# Substitutions in a minibinder against an SGNH hydrolase-type esterase

A tyrosine on a target helix, with a lysine, a glutamate and an arginine nearby, gave this site its mix of aromatic and charged surface. The target was an SGNH hydrolase-type esterase domain-containing protein from a Verrucomicrobiae bacterium.

Target sequence: MVRFAHSRWLPALAVALLLSPSSLPAADQPAAVRWEKDLAKFATADRENLPTQGGILFLGSSSIRKWDTLAEDFAGLPVLNRGFGGSQMSDAADLVEQLVFPYAPRQIVLYEGDNDLNNGKSHERVLSDFRTFVDRVRERLPGCRISIIAIKPSPKRWHLKETIYYTNRLLSEWAMVDPKLDFIDVVRPMLDENGEPRPELFVEDGVHMTPAGYAIWTQAVRPFLH

Starting 82-residue binder: MTPEEKRELFERIVALARRVFPPRSPDEALIYIYGRLAKGYSLWVVRLDEARNQVTEIALDRDFSSLEELEAFLRRLEEEQR

Co-folded model of the target and the binder:
Amino acid sequence: MVRFAHSRWLPALAVALLLSPSSLPAADQPAAVRWEKDLAKFATADRENLPTQGGILFLGSSSIRKWDTLAEDFAGLPVLNRGFGGSQMSDAADLVEQLVFPYAPRQIVLYEGDNDLNNGKSHERVLSDFRTFVDRVRERLPGCRISIIAIKPSPKRWHLKETIYYTNRLLSEWAMVDPKLDFIDVVRPMLDENGEPRPELFVEDGVHMTPAGYAIWTQAVRPFLH
Amino acid sequence: MTPEEKRELFERIVALARRVFPPRSPDEALIYIYGRLAKGYSLWVVRLDEARNQVTEIALDRDFSSLEELEAFLRRLEEEQR
């Protein structure tokens, strides 16, 4: 007889465990489950105020989410804030169906990679995840311009400056050869003459920006918007 | 200029920048940040001491009206180093 009887124990249990995403550790759940609160918030906002189709989508982590003056800073442009705090580049790539395609944007201004590097991801992984994001967006929206904001030089995270510089270098080189990709260098205006973060641009946590920091971002971003 | 011609020119520029601003020691990294501006282009070159995790020099911070100007500038610097 075969070494194992064909036990219903393993197939039934394994199938049940694999089909139940809620039984996974929180970190291993699909992005749509991990971000379900933020996605529900956006769906509610859309029902209350339907966004302009074909506008300019600001997508990314908490620096985008906290940009409370976005509509005012870019008055006269159809800007939409869809920042979700703590997100990484892979989250943006995994959620294009929920966060990009419903709005059919002509342009995406993206800020991701900051949390990725802070969580120990390599610059290669950030670039690979950004490639996935670009490819998924362009598969449905081939005319969509993607403008990535450089990873900012935050005081709390400036111990990562080498990896931040390498990531920004590679993003800048890619944008030079891709006609629908922009690199928005916020780093140069956010550094002092010694190459250190200007502290007045950041709140007490050394990561999130003051109004002066957003004034720099507004000035850096504006020439790339249509 | 076609997208292919721009890519080929930019690849030449990248190679030139690496020759003009070589690392000065095994512990030095060179970071080249390229920008497309409303009118023209920029190149920012940063020297980083990897062992000390410290920016030691902004070796270049300059704007150019075209990629051809940027290339010509880098070629001139390369010739001056011979």
């Amino acid at each position: 007889m075969v070494r194992f009887a064909h036990s219903r124990w393993l197939p039934a249990l394994a199938v049940a465990l694999l089909l139940s995403p809620s039984s996974l550790p929180a970190a291993d759940q699909p992005a749509a489950v991990r971000w379900e609160k933020d996605l529900a918030k956006f769906a509610t906002a859309d029902r209350e105020n339907l966004p302009t189709q074909g506008g300019i989508l600001f997508l990314g982590s908490s620096s985008i989410r906290k940009w409370d003056t976005l509509a005012e800073d870019f008055a006269g442009l159809p800007v939409l804030n869809r920042g979700f705090g703590g997100s990484q580049m892979s989250d943006a790539a995994d959620l294009v169906e929920q966060l990009v395609f419903p709005y059919a944007p002509r342009q995406i201004v993206l800020y991701e990679g900051d949390n990725d590097l802070n969580n120990g991801k390599s610059h290669e992984r950030v670039l690979s995840d950004f490639r996935t994001f670009v490819d998924r967006v362009r598969e449905r929206l081939p005319g969509c311009r993607i403008s990535i904001i450089a990873i900012k030089p935050s005081p709390k995270r400036w111990h990562l400056k080498e990896t931040i510089y390498y990531t920004n270098r590679l993003l800048s080189e890619w944008a030079m050869v891709d006609p629908k990709l922009d690199f928005i260098d916020v780093v140069r205006p956010m550094l002092d003459e010694n190459g250190e973060p200007r502290p007045e641009l950041f709140v007490e946590d050394g990561v999130h920006m003051t109004p002066a920091g957003y004034a720099i971002w507004t000035q850096a971003v504006r020439p790339f918007l249509h | 200029m076609t997208p292919e011609e721009k890519r080929e020119l930019f690849e030449r520029i990248v190679a030139l920048a690496r020759r003009v601003f070589p690392p000065r020691s095994p512990d030095e990294a060179l970071i080249y940040i390229y920008g497309r501006l409303a009118k023209g282009y920029s190149l920012w070159v940063v020297r980083l001491d990897e062992a000390r995790n410290q920016v030691t020099e902004i070796a270049l911070d300059r704007d150019f009206s075209s990629l051809e100007e940027l290339e010509a500038f880098l070629r001139r610097l390369e010739e001056e180093q011979r």

All structures and outcomes here were computed, and none was confirmed by experiment. Each trial was compared with the parent, meaning the best design up to that point.

## Trial 1: R7N, I33V, N53Q and D61W

With R7N, I33V, N53Q and D61W together, computed binding went down sharply. In the parent, R7 on the first helix had touched target V177, and I33 on the first strand had rested against N168, R169 and F183. On the third strand, N53 had hydrogen-bonded to target H159 and K161, and D61 had paired with R188. The variant had no reliable docked position, and no single substitution could be blamed.

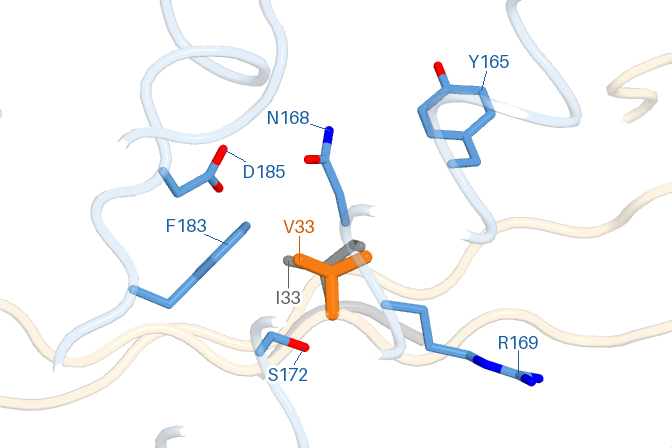
I33V near target Y165, R169 and F183, with the old side chain gray, the new one orange and target residues blue. Throughout, dashed lines are the polar contacts of just the one model drawn; the discussion ignores those that don't recur across predictions.

## Trial 2: N53Y

N53Y was far inferior by the score. The binder's asparagine had hydrogen-bonded to the backbone of target H159, while its own backbone bonded to K161. Tyrosine lost both, instead lying against E162 and hydrogen-bonding to T163. The ring was probably too large for that close approach.

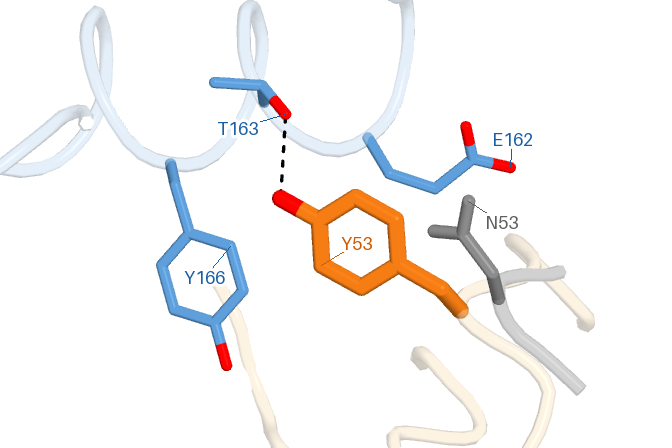
N53Y near target E162, T163 and Y166, with the old binder overlaid on the new pose.

## Trial 3: L67N

L67N was expected to hurt badly. This leucine on the binder's second helix had only grazed target M176, yet with asparagine the complex could not be modelled with confidence. So light a contact hardly explained the loss; the leucine may have supported the binder's own fold.

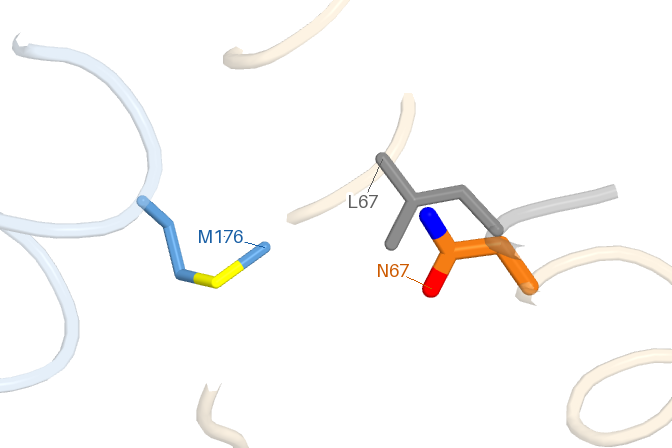
L67N beside target M176.

## Trial 4: L48D

Computed binding fell steeply with L48D. On the binder's second strand, leucine had lain against target K161 and E162. Aspartate formed a salt bridge with K161 but also put negative charge beside E162, and binder I33 lost contact with N168 and R169. A nonpolar side chain likely suited these opposite charges better, since it could cover their carbon stems without repelling either.

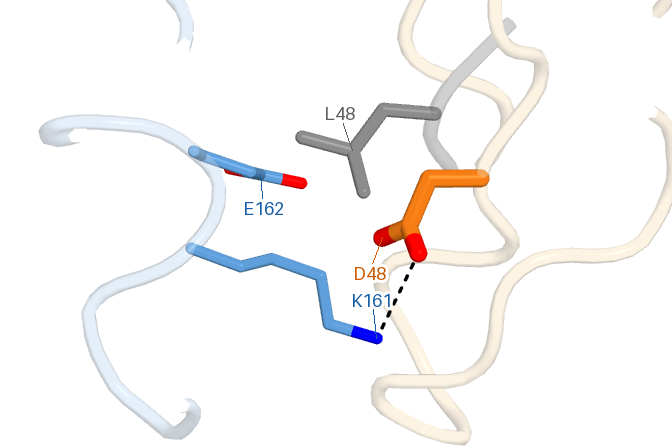
L48D beside target K161 and E162.

## Trial 5: W44F

W44F raised computed binding and became the parent. Tryptophan on the binder's second strand had touched target Y165, V187, R188 and L191, whereas phenylalanine kept only R188 and L191. Elsewhere, binder L48 reached Y165 and K6 engaged M176. The smaller ring may have let this particular design settle differently.

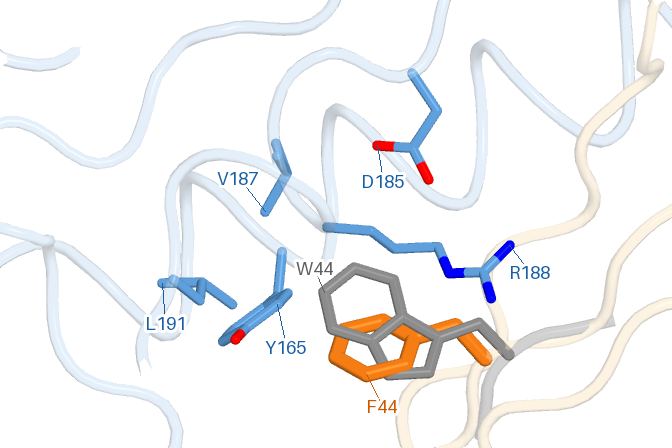
W44F among target Y165, V187, R188 and L191.

## Trial 6: I33F

I33F was expected to hurt considerably. Phenylalanine kept the isoleucine's contacts with target N168, R169 and F183, and added D185 and V187. However, binder K6 no longer packed against M176, nor L48 against Y165. The extra bulk plausibly disturbed the fit of the surrounding interface.

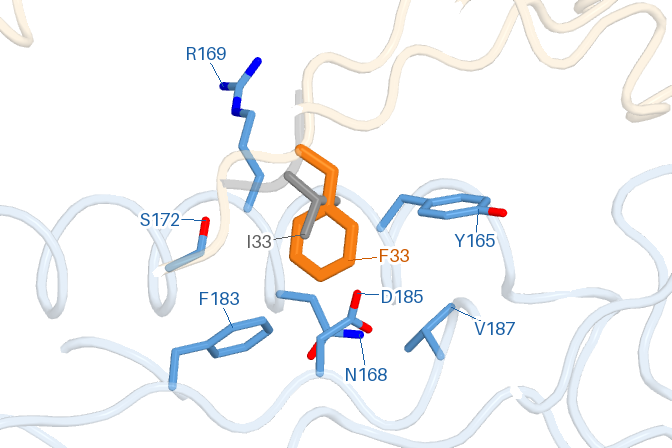
I33F among target N168, R169, F183, D185 and V187.

## Trial 7: D61N

D61N was superior by the score and was carried forward. The binder's salt bridge to target R188 became a neutral hydrogen bond, and S42 lost its bond to that arginine. Meanwhile, binder I33 gained contact with Y165, and I58 with G195. With binder D63 also positioned to pair with R188, another acid may have been unnecessary.

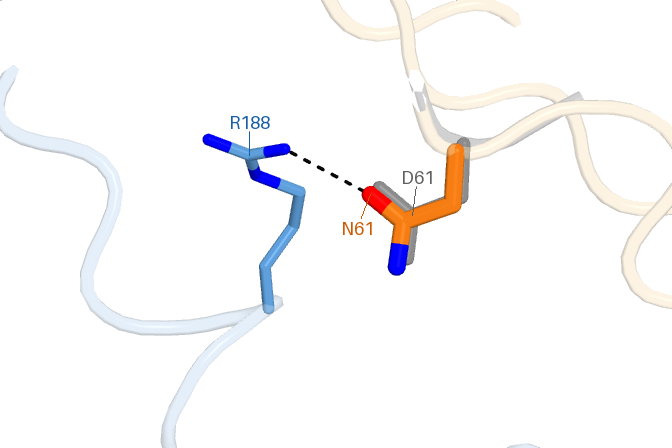
D61N beside target R188.

## Trial 8: N53W

With N53W, computed binding dropped a long way. Tryptophan leaned on target E162 and Y166, giving up the asparagine's hydrogen bonds to H159 and K161. As with tyrosine, new packing apparently could not replace that polar attachment.

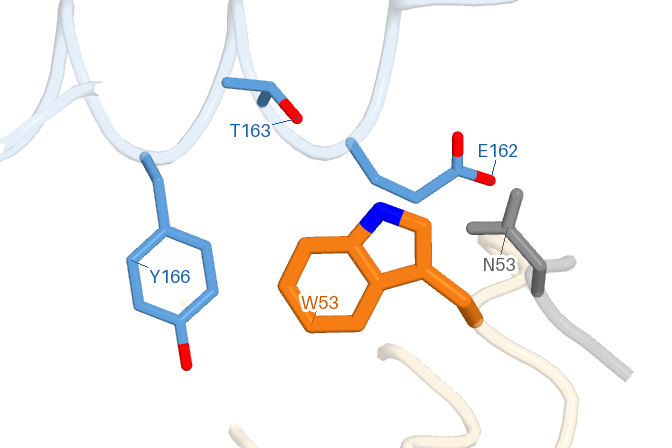
N53W near target E162, T163 and Y166, with the old binder superimposed on the new pose.

## Trial 9: R18E

R18E left computed binding about level, so the parent stayed. On the binder's first helix, an arginine close to target R169 became a glutamate that formed a salt bridge with it. Replacing repulsion with attraction looked favorable, but water may have screened both interactions.

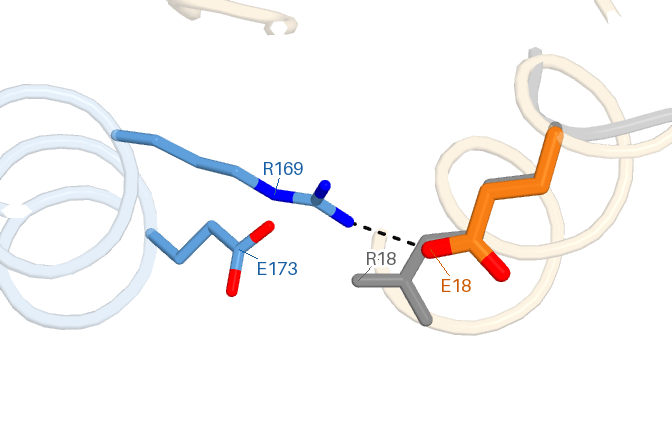
R18E near target R169 and E173.

## Trial 10: R18E, Y32F, G35P and E50R

The combination of R18E, Y32F, G35P and E50R was expected to help and became the parent. Binder E18 again paired with target R169, and F32 rested on that arginine, which the tyrosine had only brushed in the previous parent. In the loop after the first strand, glycine had skimmed M176, whereas proline sat against F183 and D185, perhaps also stiffening the loop. In another loop, R50 replaced a like-charge pairing with a salt bridge to target E162.

R18E alone had made little difference, so the other substitutions probably mattered, but none was isolated.

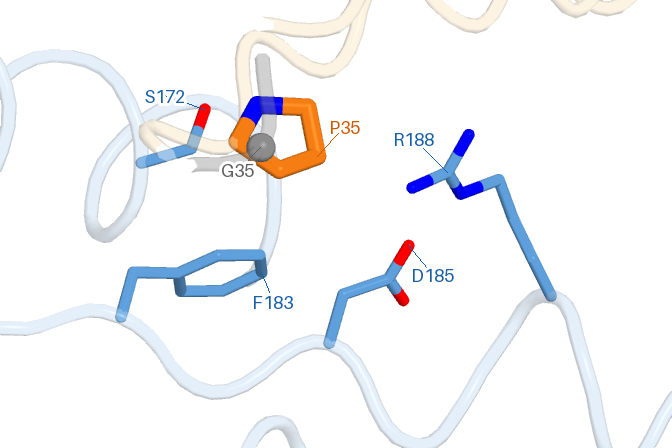
G35P near target S172, F183, D185 and R188.

## Trial 11: F10Y

F10Y sent computed binding far down. Phenylalanine on the binder's first helix had lain against target E173 and M176. Tyrosine kept both and added a hydrogen bond to E173, but the binder shifted, with I31 losing Y165 and I33 losing Y165 and R169. Accommodating the hydroxyl may have pulled the first strand out of place.

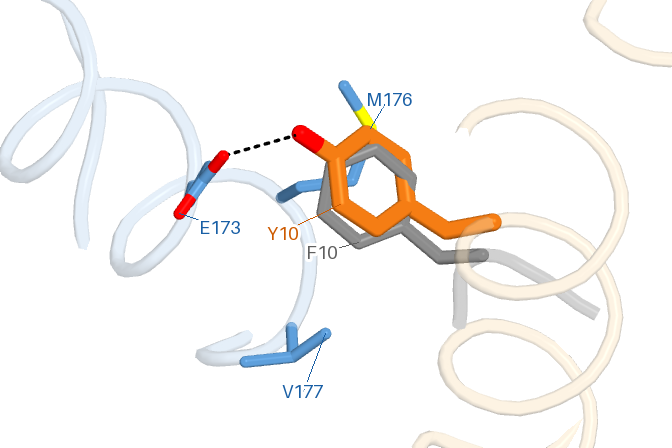
F10Y near target E173, M176 and V177.

## Trial 12: E8R, A15E, P35A and L37N

E8R, A15E, P35A and L37N together were roughly tied with the parent and were not kept. Binder positions 8 and 15, on the first helix, had no persistent target contact before or after. Alanine only brushed target M176, F183 and D185, and N37 lost the leucine's faint contacts with R188 and F224. Proline thus seemed dispensable in this combination, although opposing effects could have cancelled.

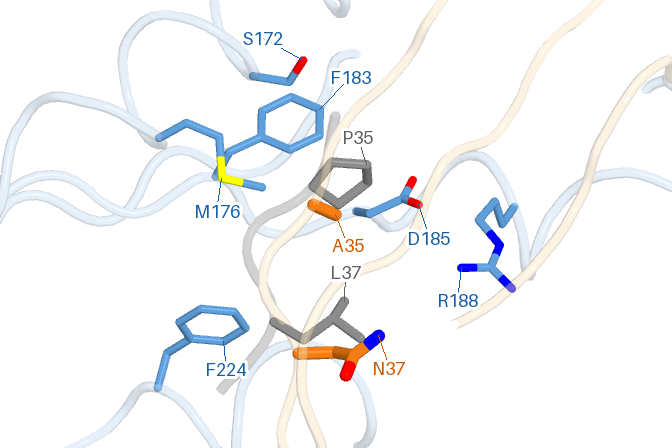
P35A and L37N near target M176, F183, D185, R188 and F224.

## Trial 13: N53D

N53D was expected neither to help nor to hurt, and was not adopted. Aspartate lost the hydrogen bond to target H159, but kept the backbone bond to K161 and added a salt bridge with it. Unlike the aromatic rings, a small polar side chain apparently preserved the close approach.

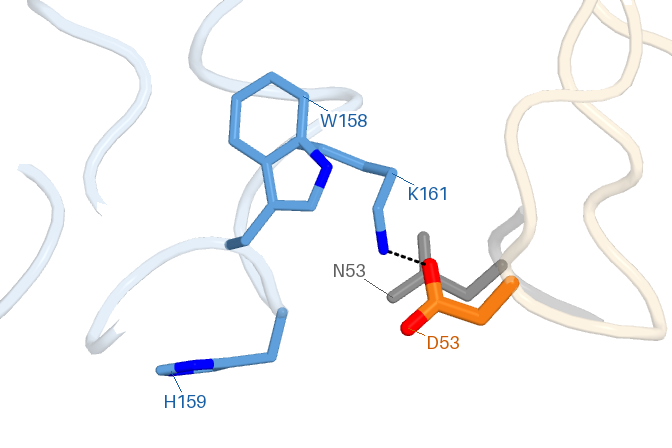
N53D near target W158, H159 and K161.

## Trial 14: F44W

Computed binding hardly moved with the reversion F44W, so phenylalanine stayed. Tryptophan regained target Y165 and V187 alongside R188 and L191, while binder I58 lost G195. Phenylalanine's earlier advantage therefore seemed to depend on the rest of the design.

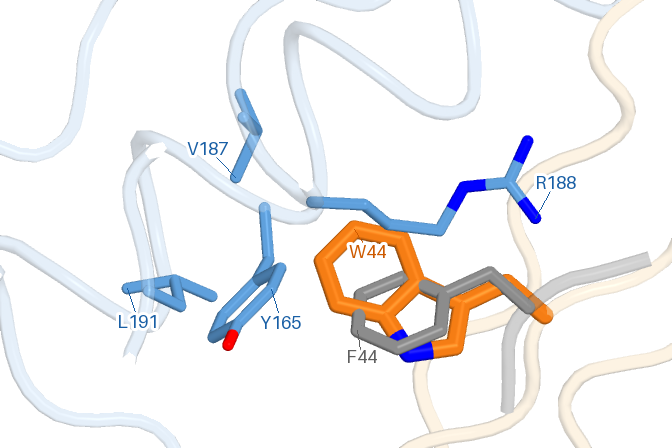
F44W among target Y165, V187, R188 and L191.

## Trial 15: F32W

F32W proved greatly inferior by the score. Both rings lay against target R169, but with tryptophan, binder R36 lost its hydrogen bond to the L181 backbone. The larger ring may have strained the following loop, though the contacts only partly explained so large a loss.

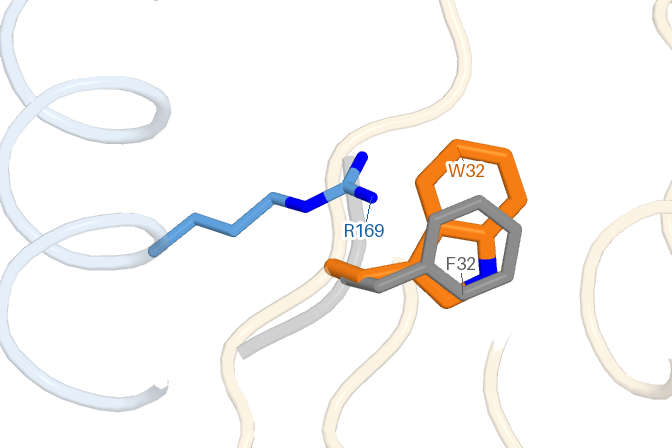
F32W beside target R169.

## The final design and what the target wanted

The best design came from trial 10 and carried R18E, Y32F, G35P, W44F, E50R and D61N. It was far superior to the start by the score, with a confidently predicted interface.

Final sequence: MTPEEKRELFERIVALAERVFPPRSPDEALIFIYPRLAKGYSLFVVRLDRARNQVTEIALNRDFSSLEELEAFLRRLEEEQR

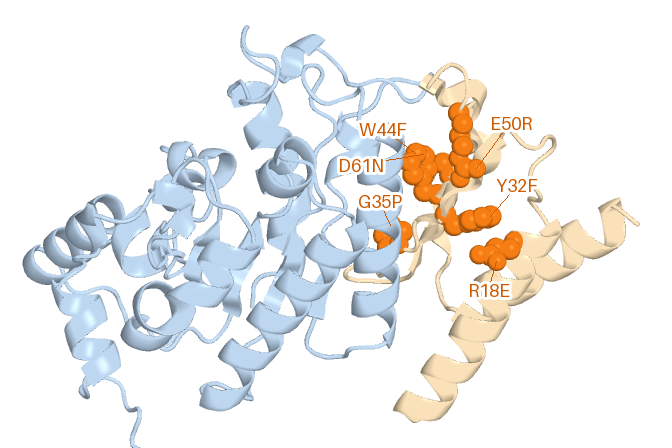
The final complex, with the target pale blue, the binder pale orange and side chains that differ from the start as orange spheres.

The predictions favored nonpolar side chains of the right size along the target's helical face: binder F10 on E173 and M176, F32 on R169, I33 against Y165, R169 and F183, and L48 on K161 and E162. Leucine was also preferred at 67, and either phenylalanine or tryptophan served at 44, against R188 and L191.

Among polar positions, they favored asparagine or aspartate at 53 beside target K161, and asparagine over aspartate at 61 beside R188. Binder E18 and R50 complemented R169 and E162, though neither was shown to help alone. Binder Y34, R36 and D63 bonded to target S172, D182 and R188 respectively, but were never varied.

The predictions argued against aromatic rings at 33 or 53, tryptophan at 32, tyrosine at 10, aspartate at 48 and asparagine at 67. An added contact was generally a poor trade when it cost the existing fit.